Designing a minibinder against a DUF3703 protein

The target was a DUF3703 domain-containing protein from Comamonadaceae.

Target sequence: MKLEKTAATDVYLQLIREFDARTSESVEARWEYLTAAHIVGQHHFGLHLASHGVMLAFAARNGDWPEVVGQLFRLALVPIGHLTGKLPIGNIGRATVSAFAPMPLDERSRGLLAETFRTKAERGELQPASGLSNDV

Starting binder sequence: DDDDDDDDDDVEALKEEIKKDKKLVKAFINDVVDEVKAEIDDGDDGDFDDVDGDKEKVEAIFSAALKKVDKIYAKALKKIDTDEFFELF

Folding the sequences together gives this model.
Amino acid sequence: MKLEKTAATDVYLQLIREFDARTSESVEARWEYLTAAHIVGQHHFGLHLASHGVMLAFAARNGDWPEVVGQLFRLALVPIGHLTGKLPIGNIGRATVSAFAPMPLDERSRGLLAETFRTKAERGELQPASGLSNDV
Amino acid sequence: DDDDDDDDDDVEALKEEIKKDKKLVKAFINDVVDEVKAEIDDGDDGDFDDVDGDKEKVEAIFSAALKKVDKIYAKALKKIDTDEFFELF
């Protein structure tokens, strides 16, 4: 389910804060926050572009040059995806997957999104309905 | 119908949007490059072990990417003229 822009922005920013704070975790564990941020932000042009920017910078910091190239390619495709409506539900945004393939949410991404959604709903800032009930 | 056919205006509006989006993407890529290079230069805590090599790789990859953006968007503009734009992946 697509979140409204304000709700998606709040969830996105919380995920980026968690990413920033976890400097001692493995690179793979930190990617989980960025992939969740891409999933929640990809339907809003500004958040979608921002999510790839953070992924690009993180890949460059890690010397993961194949990921850097893939992120630049995905950045170029963001506006075309929004104009054509081809925004694949659940896509994690990594260079290891197709830019256009819809993906089922894995359990870690679902857990991170559900926890963030629950916290914001308890504060009365988000609807409690889950966008994760989509079976696609 | 014939009395309200604006197909040419719709095509030109889509082309203009794509041209604006290309400029936006290139500007955003340059902003990210500047941030990455600044972090490499300010790595006084030792996070970057090969500063000169890393900066050269960033510059080379991003320069090639900006040229590829031009090619992707030129192709998208051409596909509008042939009604194939919405078939892009």

All structures and binding effects described here were computed predictions, not measurements.

The first variant changed the binder's phenylalanine 86 to histidine, at a loop position that rested against the target's Thr84. Predicted affinity was essentially unchanged, so the starting design remained the current lead. His86 gave up that contact and made a backbone hydrogen bond to target Lys86, apparently an even trade.

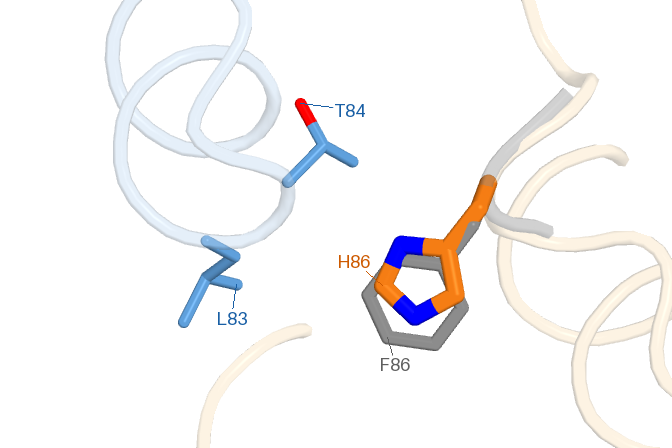
Phenylalanine 86 to histidine beside target Leu83 and Thr84, with the old side chain gray, the new one orange and target residues blue. Here and below, any dashes link polar atoms that lie close in one sampled model; the text counts only contacts that most of the models share.

Next, valine 25 to glutamine was paired with phenylalanine 85 to tyrosine. The valine, in the binder's first helix, touched target Pro79, while the loop phenylalanine lay against target Ile80, Leu83 and Thr84. The result was a large predicted loss. The binder could not be placed reliably on the target. Both changes put polar groups into mostly nonpolar contacts, and either may have been responsible.

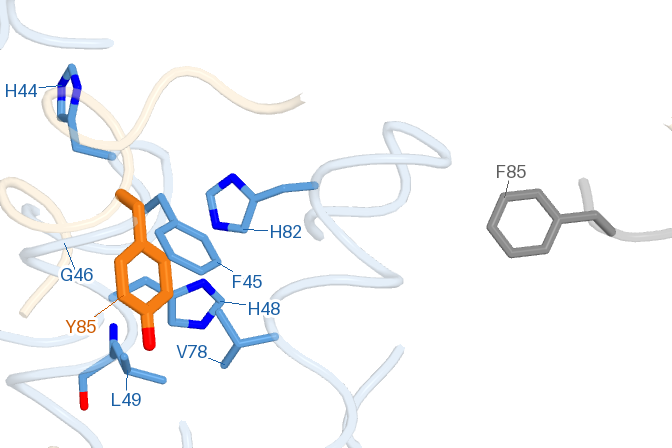
Phenylalanine 85 to tyrosine, overlaid on the earlier design's pose, with target residues including Phe45, Leu49, Val78 and His82.

Phenylalanine 62 to tyrosine came with phenylalanine 89 to alanine. The former, in the binder's second helix, contacted target Leu56 and Leu72, and the latter reached target Phe100 from the end of the chain. Affinity was expected to stay about the same, and neither change was kept. Tyr62 had no stable partner, but Ala89 met target Lys86 and binder Ile29 picked up target Leu75, perhaps offsetting the lost packing.

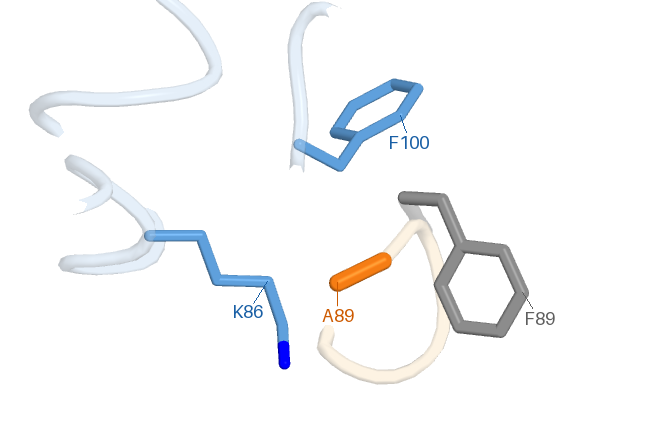
Phenylalanine 89 to alanine, with target Lys86 and Phe100.

Another variant combined aspartate 41 to glutamate with lysine 68 to methionine. The first-helix aspartate had no lasting target contact, and the second-helix lysine only grazed target Phe73. This pair was expected to enhance affinity and became the current lead. Glu41 stayed out of the interface, whereas Met68 settled against target Leu72 and Phe73. A flexible, uncharged side chain plausibly suited that greasy patch better than lysine, although the two changes were never separated.

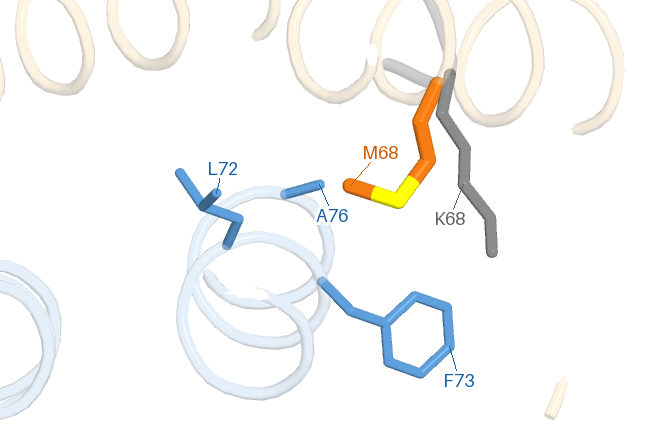
Lysine 68 to methionine, with target Leu72, Phe73 and Ala76.

In the binder's first helix, aspartate 21 to leucine was tried with isoleucine 29 to proline. The original residues touched target Pro79 and Leu72, respectively. The pair was expected to reduce affinity sharply and was dropped. No dependable binding arrangement emerged. Proline lacks the backbone hydrogen that a helix needs for its internal bonding, which made it a natural suspect, but the leucine may also have contributed.

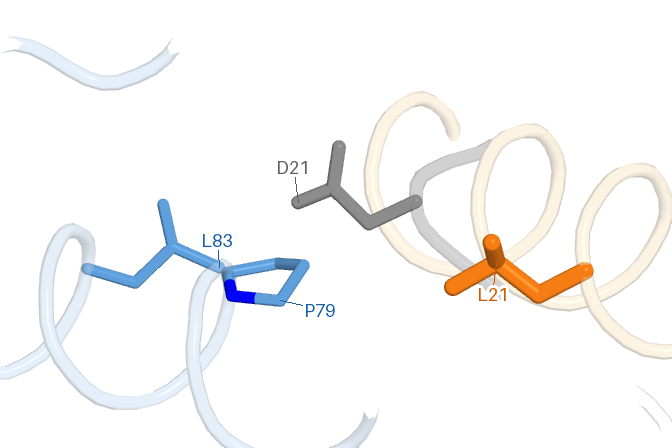
Aspartate 21 to leucine, overlaid on the earlier design's pose, with target Pro79 and Leu83.

Aspartate 7 to tyrosine altered the acidic start of the binder's first helix, at a position with no consistent target contact. There was no appreciable predicted change, and the current lead stood. The tyrosine found no partner either, presumably because it sat too far from the target.

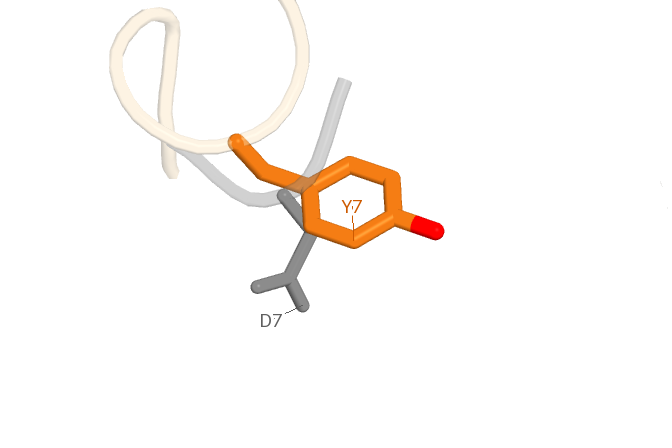
Aspartate 7 to tyrosine, with no target residue near enough to draw.

Alanine 65 to glycine removed a methyl group that pressed against target Leu72 from the binder's second helix. This gave a predicted gain and was carried forward. Gly65 only brushed that leucine, but binder Val32 gained target Ala57, binder Phe62 gained target Val68, and the backbone of binder Phe86 hydrogen-bonded to target Lys86. Glycine usually costs helix stability, so the benefit may have come from letting the binder seat itself a little differently.

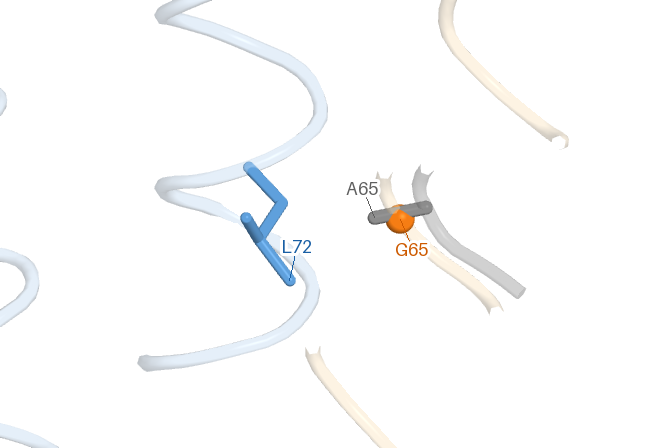
Alanine 65 to glycine, with target Leu72.

In the binder's terminal loop, phenylalanine 86 to glutamate accompanied leucine 88 to isoleucine. The phenylalanine touched target Thr84 and made the backbone bond to target Lys86, while the leucine lay on target Ile80. Predicted affinity held level, and the variant was set aside. Glu86 and Ile88 made only glancing contact with target Lys86 and Ile80, respectively, and binder Phe85 lost target Leu83. The contacts did not explain why this cost so little.

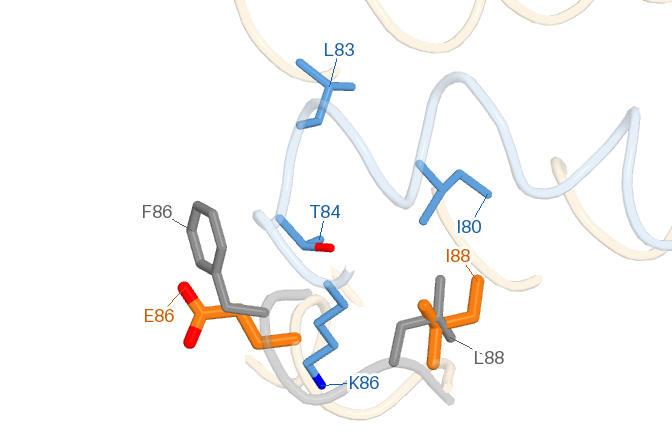
Phenylalanine 86 to glutamate and leucine 88 to isoleucine, with target Ile80, Leu83, Thr84 and Lys86.

Phenylalanine 28 to threonine was then combined with aspartate 54 to histidine. The first-helix ring covered target Leu49, Gly53 and Leu75, and the second-helix aspartate scarcely reached target Trp65. Together they were expected to enhance affinity, and both entered the current lead.

Thr28 kept only target Leu75, but His54 hydrogen-bonded to the backbone of target Ala60 and nestled against target Arg61 and Trp65. Binder Val25 gained target Ala76, binder Val32 gained target Gly53, and binder Phe62 exchanged target Leu72 for Ala60. The histidine may have supplied an anchor while the smaller threonine let its neighbours approach, but neither was tested alone.

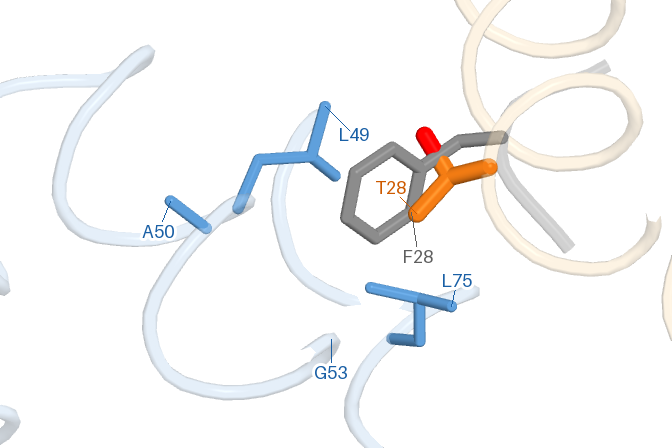
Phenylalanine 28 to threonine, with target Leu49, Ala50, Gly53 and Leu75.

Lysine 57 to alanine shortened a second-helix side chain that lay against target Trp65. The predicted effect was neutral, so the lysine stayed. Alanine still touched the tryptophan, suggesting that this contact needed neither a long chain nor a positive charge.

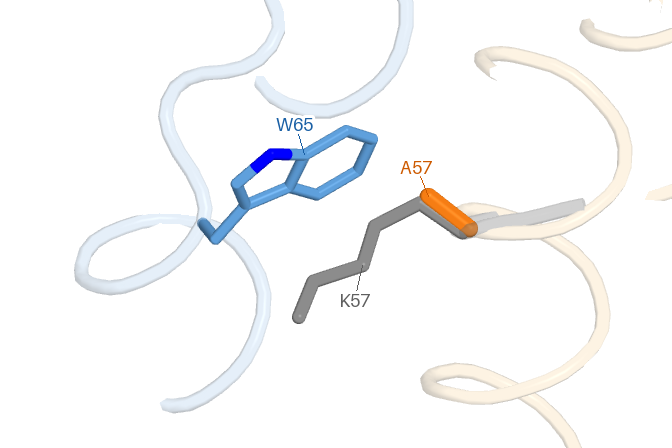
Lysine 57 to alanine, with target Trp65.

Tyrosine 73 to phenylalanine removed a hydroxyl from the binder's second helix. The tyrosine hydrogen-bonded to the backbone of target Ala76 and contacted both that residue and target Ile80. Expected affinity hardly moved, and the change was not adopted. The new ring sat against target Ala76 and Pro79, while binder Ile72 gained target Ala76 and binder Val25 lost it. The hydrogen bond appeared dispensable when an aromatic ring remained.

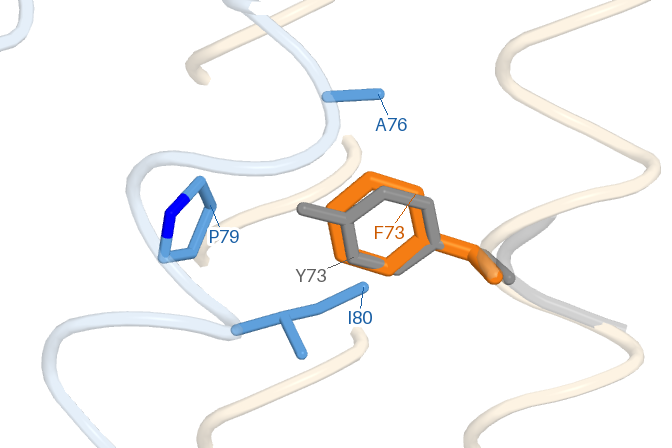
Tyrosine 73 to phenylalanine, with target Ala76, Pro79 and Ile80.

Tyrosine 73 to phenylalanine appeared again, now with aspartate 21 to isoleucine. The tyrosine's partners were still target Ala76 and Ile80, and the aspartate's was target Pro79. This variant brought a predicted loss and was discarded. Ile21 reached target Phe45, Pro79 and Leu83, but the new phenylalanine touched only target Ala76. Binder Val25, Thr28 and Phe85 lost target Ala76, Leu75 and Leu83, respectively. Since the phenylalanine alone had been neutral, the isoleucine was the likely cause, at least in this pairing, perhaps by gaining local contacts at the expense of the wider fit.

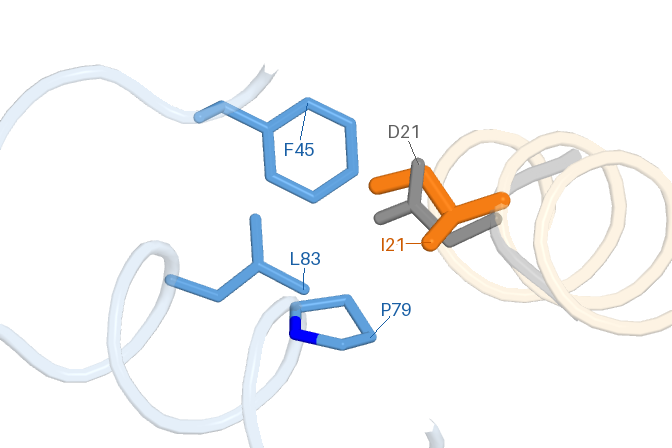
Aspartate 21 to isoleucine, with target Phe45, Pro79 and Leu83.

Valine 11 to glutamine was paired with isoleucine 61 to threonine. The first-helix valine had no regular partner on the target, whereas the second-helix isoleucine touched target Trp65 and Val68. Neither a gain nor a loss was predicted, leaving the current lead in place. Gln11 remained unengaged and Thr61 preserved both contacts, probably because threonine branches near the backbone much as isoleucine does.

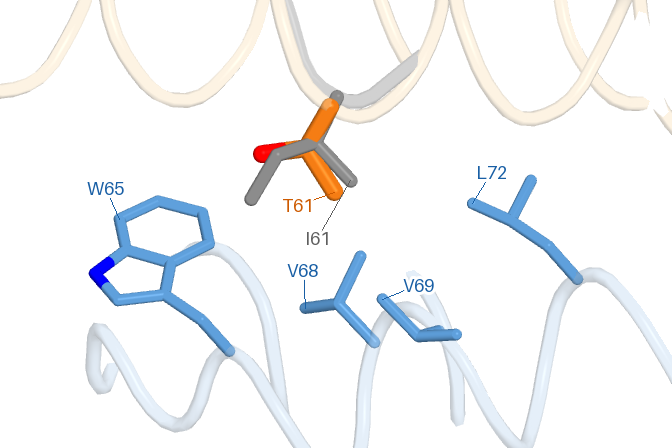
Isoleucine 61 to threonine, with target Trp65, Val68, Val69 and Leu72.

Asparagine 30 to arginine and serine 63 to glycine changed one position in each binder helix, neither in sustained contact with the target. Predicted affinity was similar, and both were left behind. The new residues also stayed clear of the target, so the added charge probably had nothing to pair with there.

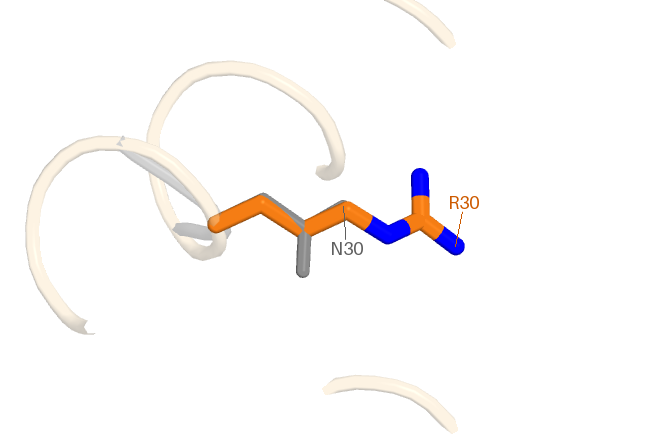
Asparagine 30 to arginine, with no target residue close enough to show.

Lysine 19 to arginine was tried alongside isoleucine 61 to threonine. The first-helix lysine lay outside the interface, and the isoleucine met target Trp65 and Val68. The variant matched the current lead in expected affinity and did not replace it. Arg19 found no partner and Thr61 again held both contacts, consistent with two conservative swaps.

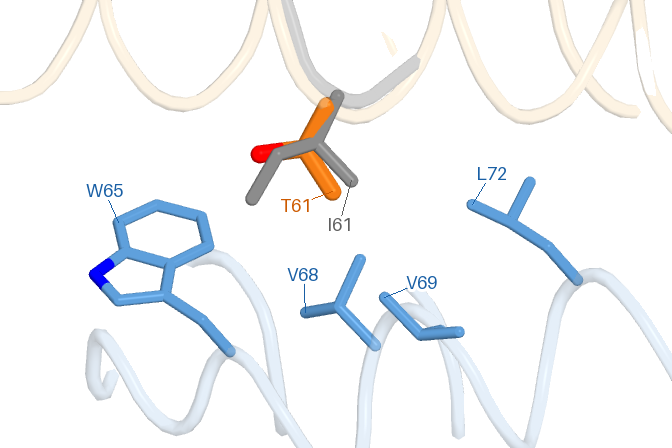
Isoleucine 61 to threonine beside target Trp65, Val68, Val69 and Leu72.

Glutamate 39 to aspartate was also combined with isoleucine 61 to threonine. The first-helix glutamate leaned on target Arg61 and formed a salt bridge with it, while the isoleucine had the same partners as before. The prediction was neutral, and nothing was carried forward. Both new residues retained their predecessors' contacts, suggesting that the target's flexible arginine could accommodate a shorter acid.

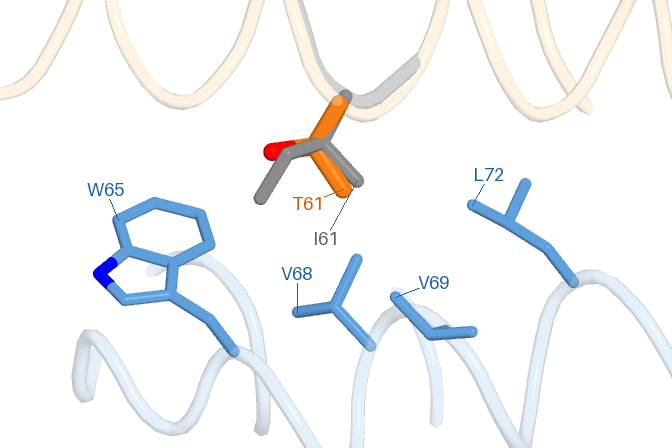
Target Trp65, Val68, Val69 and Leu72 around the change of isoleucine 61 to threonine.

Alanine 76 to leucine enlarged a residue in the binder's second helix that only skimmed target Ile80. Affinity was expected to be unaffected, so the alanine was retained. The leucine made fuller contact with target Ile80, but binder Phe85 lost its own hold on that residue. One hydrophobic contact seemed simply to have replaced another.

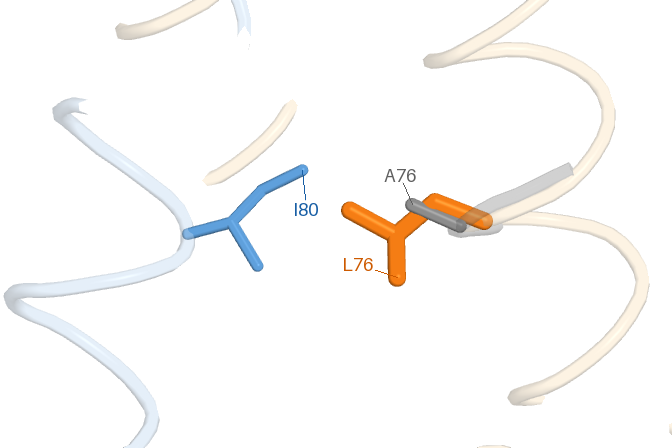
Alanine 76 to leucine, with target Ile80.

Isoleucine 29 to leucine came with tyrosine 73 to valine. The isoleucine sat against target Leu72 and Leu75, and the tyrosine engaged target Ala76 and Ile80, hydrogen-bonding to the alanine's backbone. A large predicted loss followed, and the pair was rejected. The modelled complex was too uncertain to show new contacts. Valine may have left a gap that phenylalanine had been able to fill, though the altered shape at binder position 29 could also have mattered.

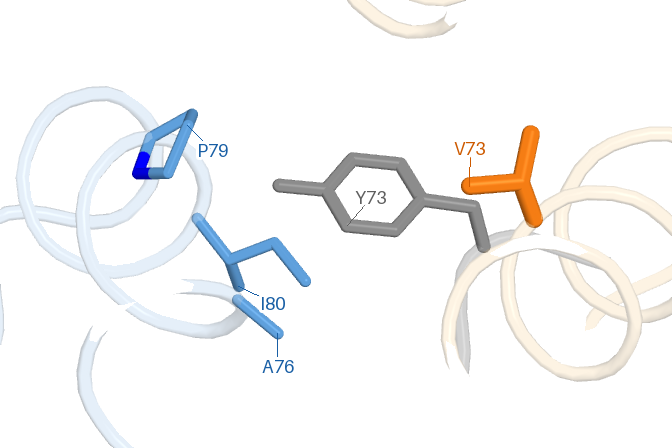
Tyrosine 73 to valine, overlaid on the earlier design's pose, with target Ala76, Pro79 and Ile80.

Glutamate 39 to aspartate was paired with serine 63 to glycine. The glutamate formed the salt bridge to target Arg61, and the serine had no persistent contact. Predicted affinity stayed about where it was, and the current lead was kept. Asp39 maintained the bridge and binder Gly63 remained uninvolved. Binder Glu35 also bridged to target Arg61, perhaps adding little because that charge was already paired.

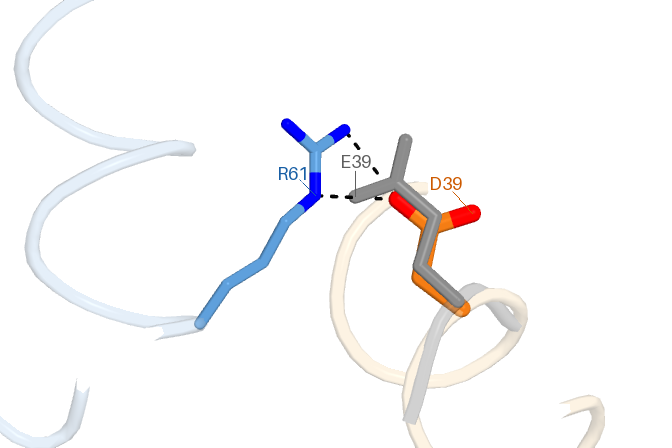
Glutamate 39 to aspartate, with target Arg61.

The best design overall carried phenylalanine 28 to threonine, aspartate 41 to glutamate, aspartate 54 to histidine, alanine 65 to glycine and lysine 68 to methionine. It showed a large predicted gain over the start, and its interface was modelled with confidence.

Final binder sequence: DDDDDDDDDDVEALKEEIKKDKKLVKATINDVVDEVKAEIEDGDDGDFDDVDGHKEKVEAIFSAGLKMVDKIYAKALKKIDTDEFFELF

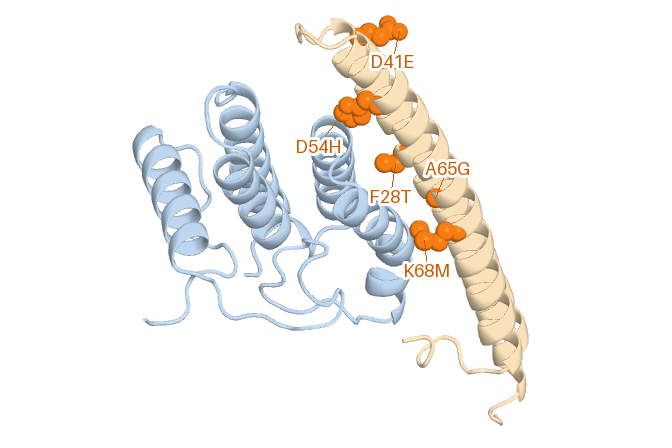
The final complex, with the target pale blue, the binder pale orange and side chains that differ from the start as orange spheres.

For this target, the predictions favored a broad, mostly hydrophobic face built from two helices and a terminal loop. In the first helix, binder Val25, Ile29, Val32 and Val36 covered a target surface that included Pro79, Leu75, Leu72, Leu56 and Ala60. In the second, binder Phe62 met target Leu56, Ala60 and Val68, and binder Tyr73 met target Ala76 and Ile80. From the loop, binder Phe85 covered target Ile80, Leu83 and Thr84.

The favored designs had a nonpolar methionine at binder position 68 facing target Leu72 and Phe73, a histidine at 54 able to pack and hydrogen-bond near target Trp65, and smaller residues at 28 and 65. Of these, only the glycine at 65 was shown to give a predicted gain by itself. Either acid served at binder position 39 opposite target Arg61, and either tyrosine or phenylalanine at 73. Binder positions 57, 61 and 86 tolerated the replacements tried, and variants with changes only outside the interface offered no predicted benefit.

The predictions disfavored variants with a branched hydrophobic residue at binder position 21, polar groups added at 25 and 85 together, a replacement for Ile29, or valine in place of the ring at 73, although all of these came in paired changes. Extra contact at one position brought no predicted gain in the variants where it displaced the binder's Phe85 from a partner, so the fit of the whole face appeared to matter more than local bulk.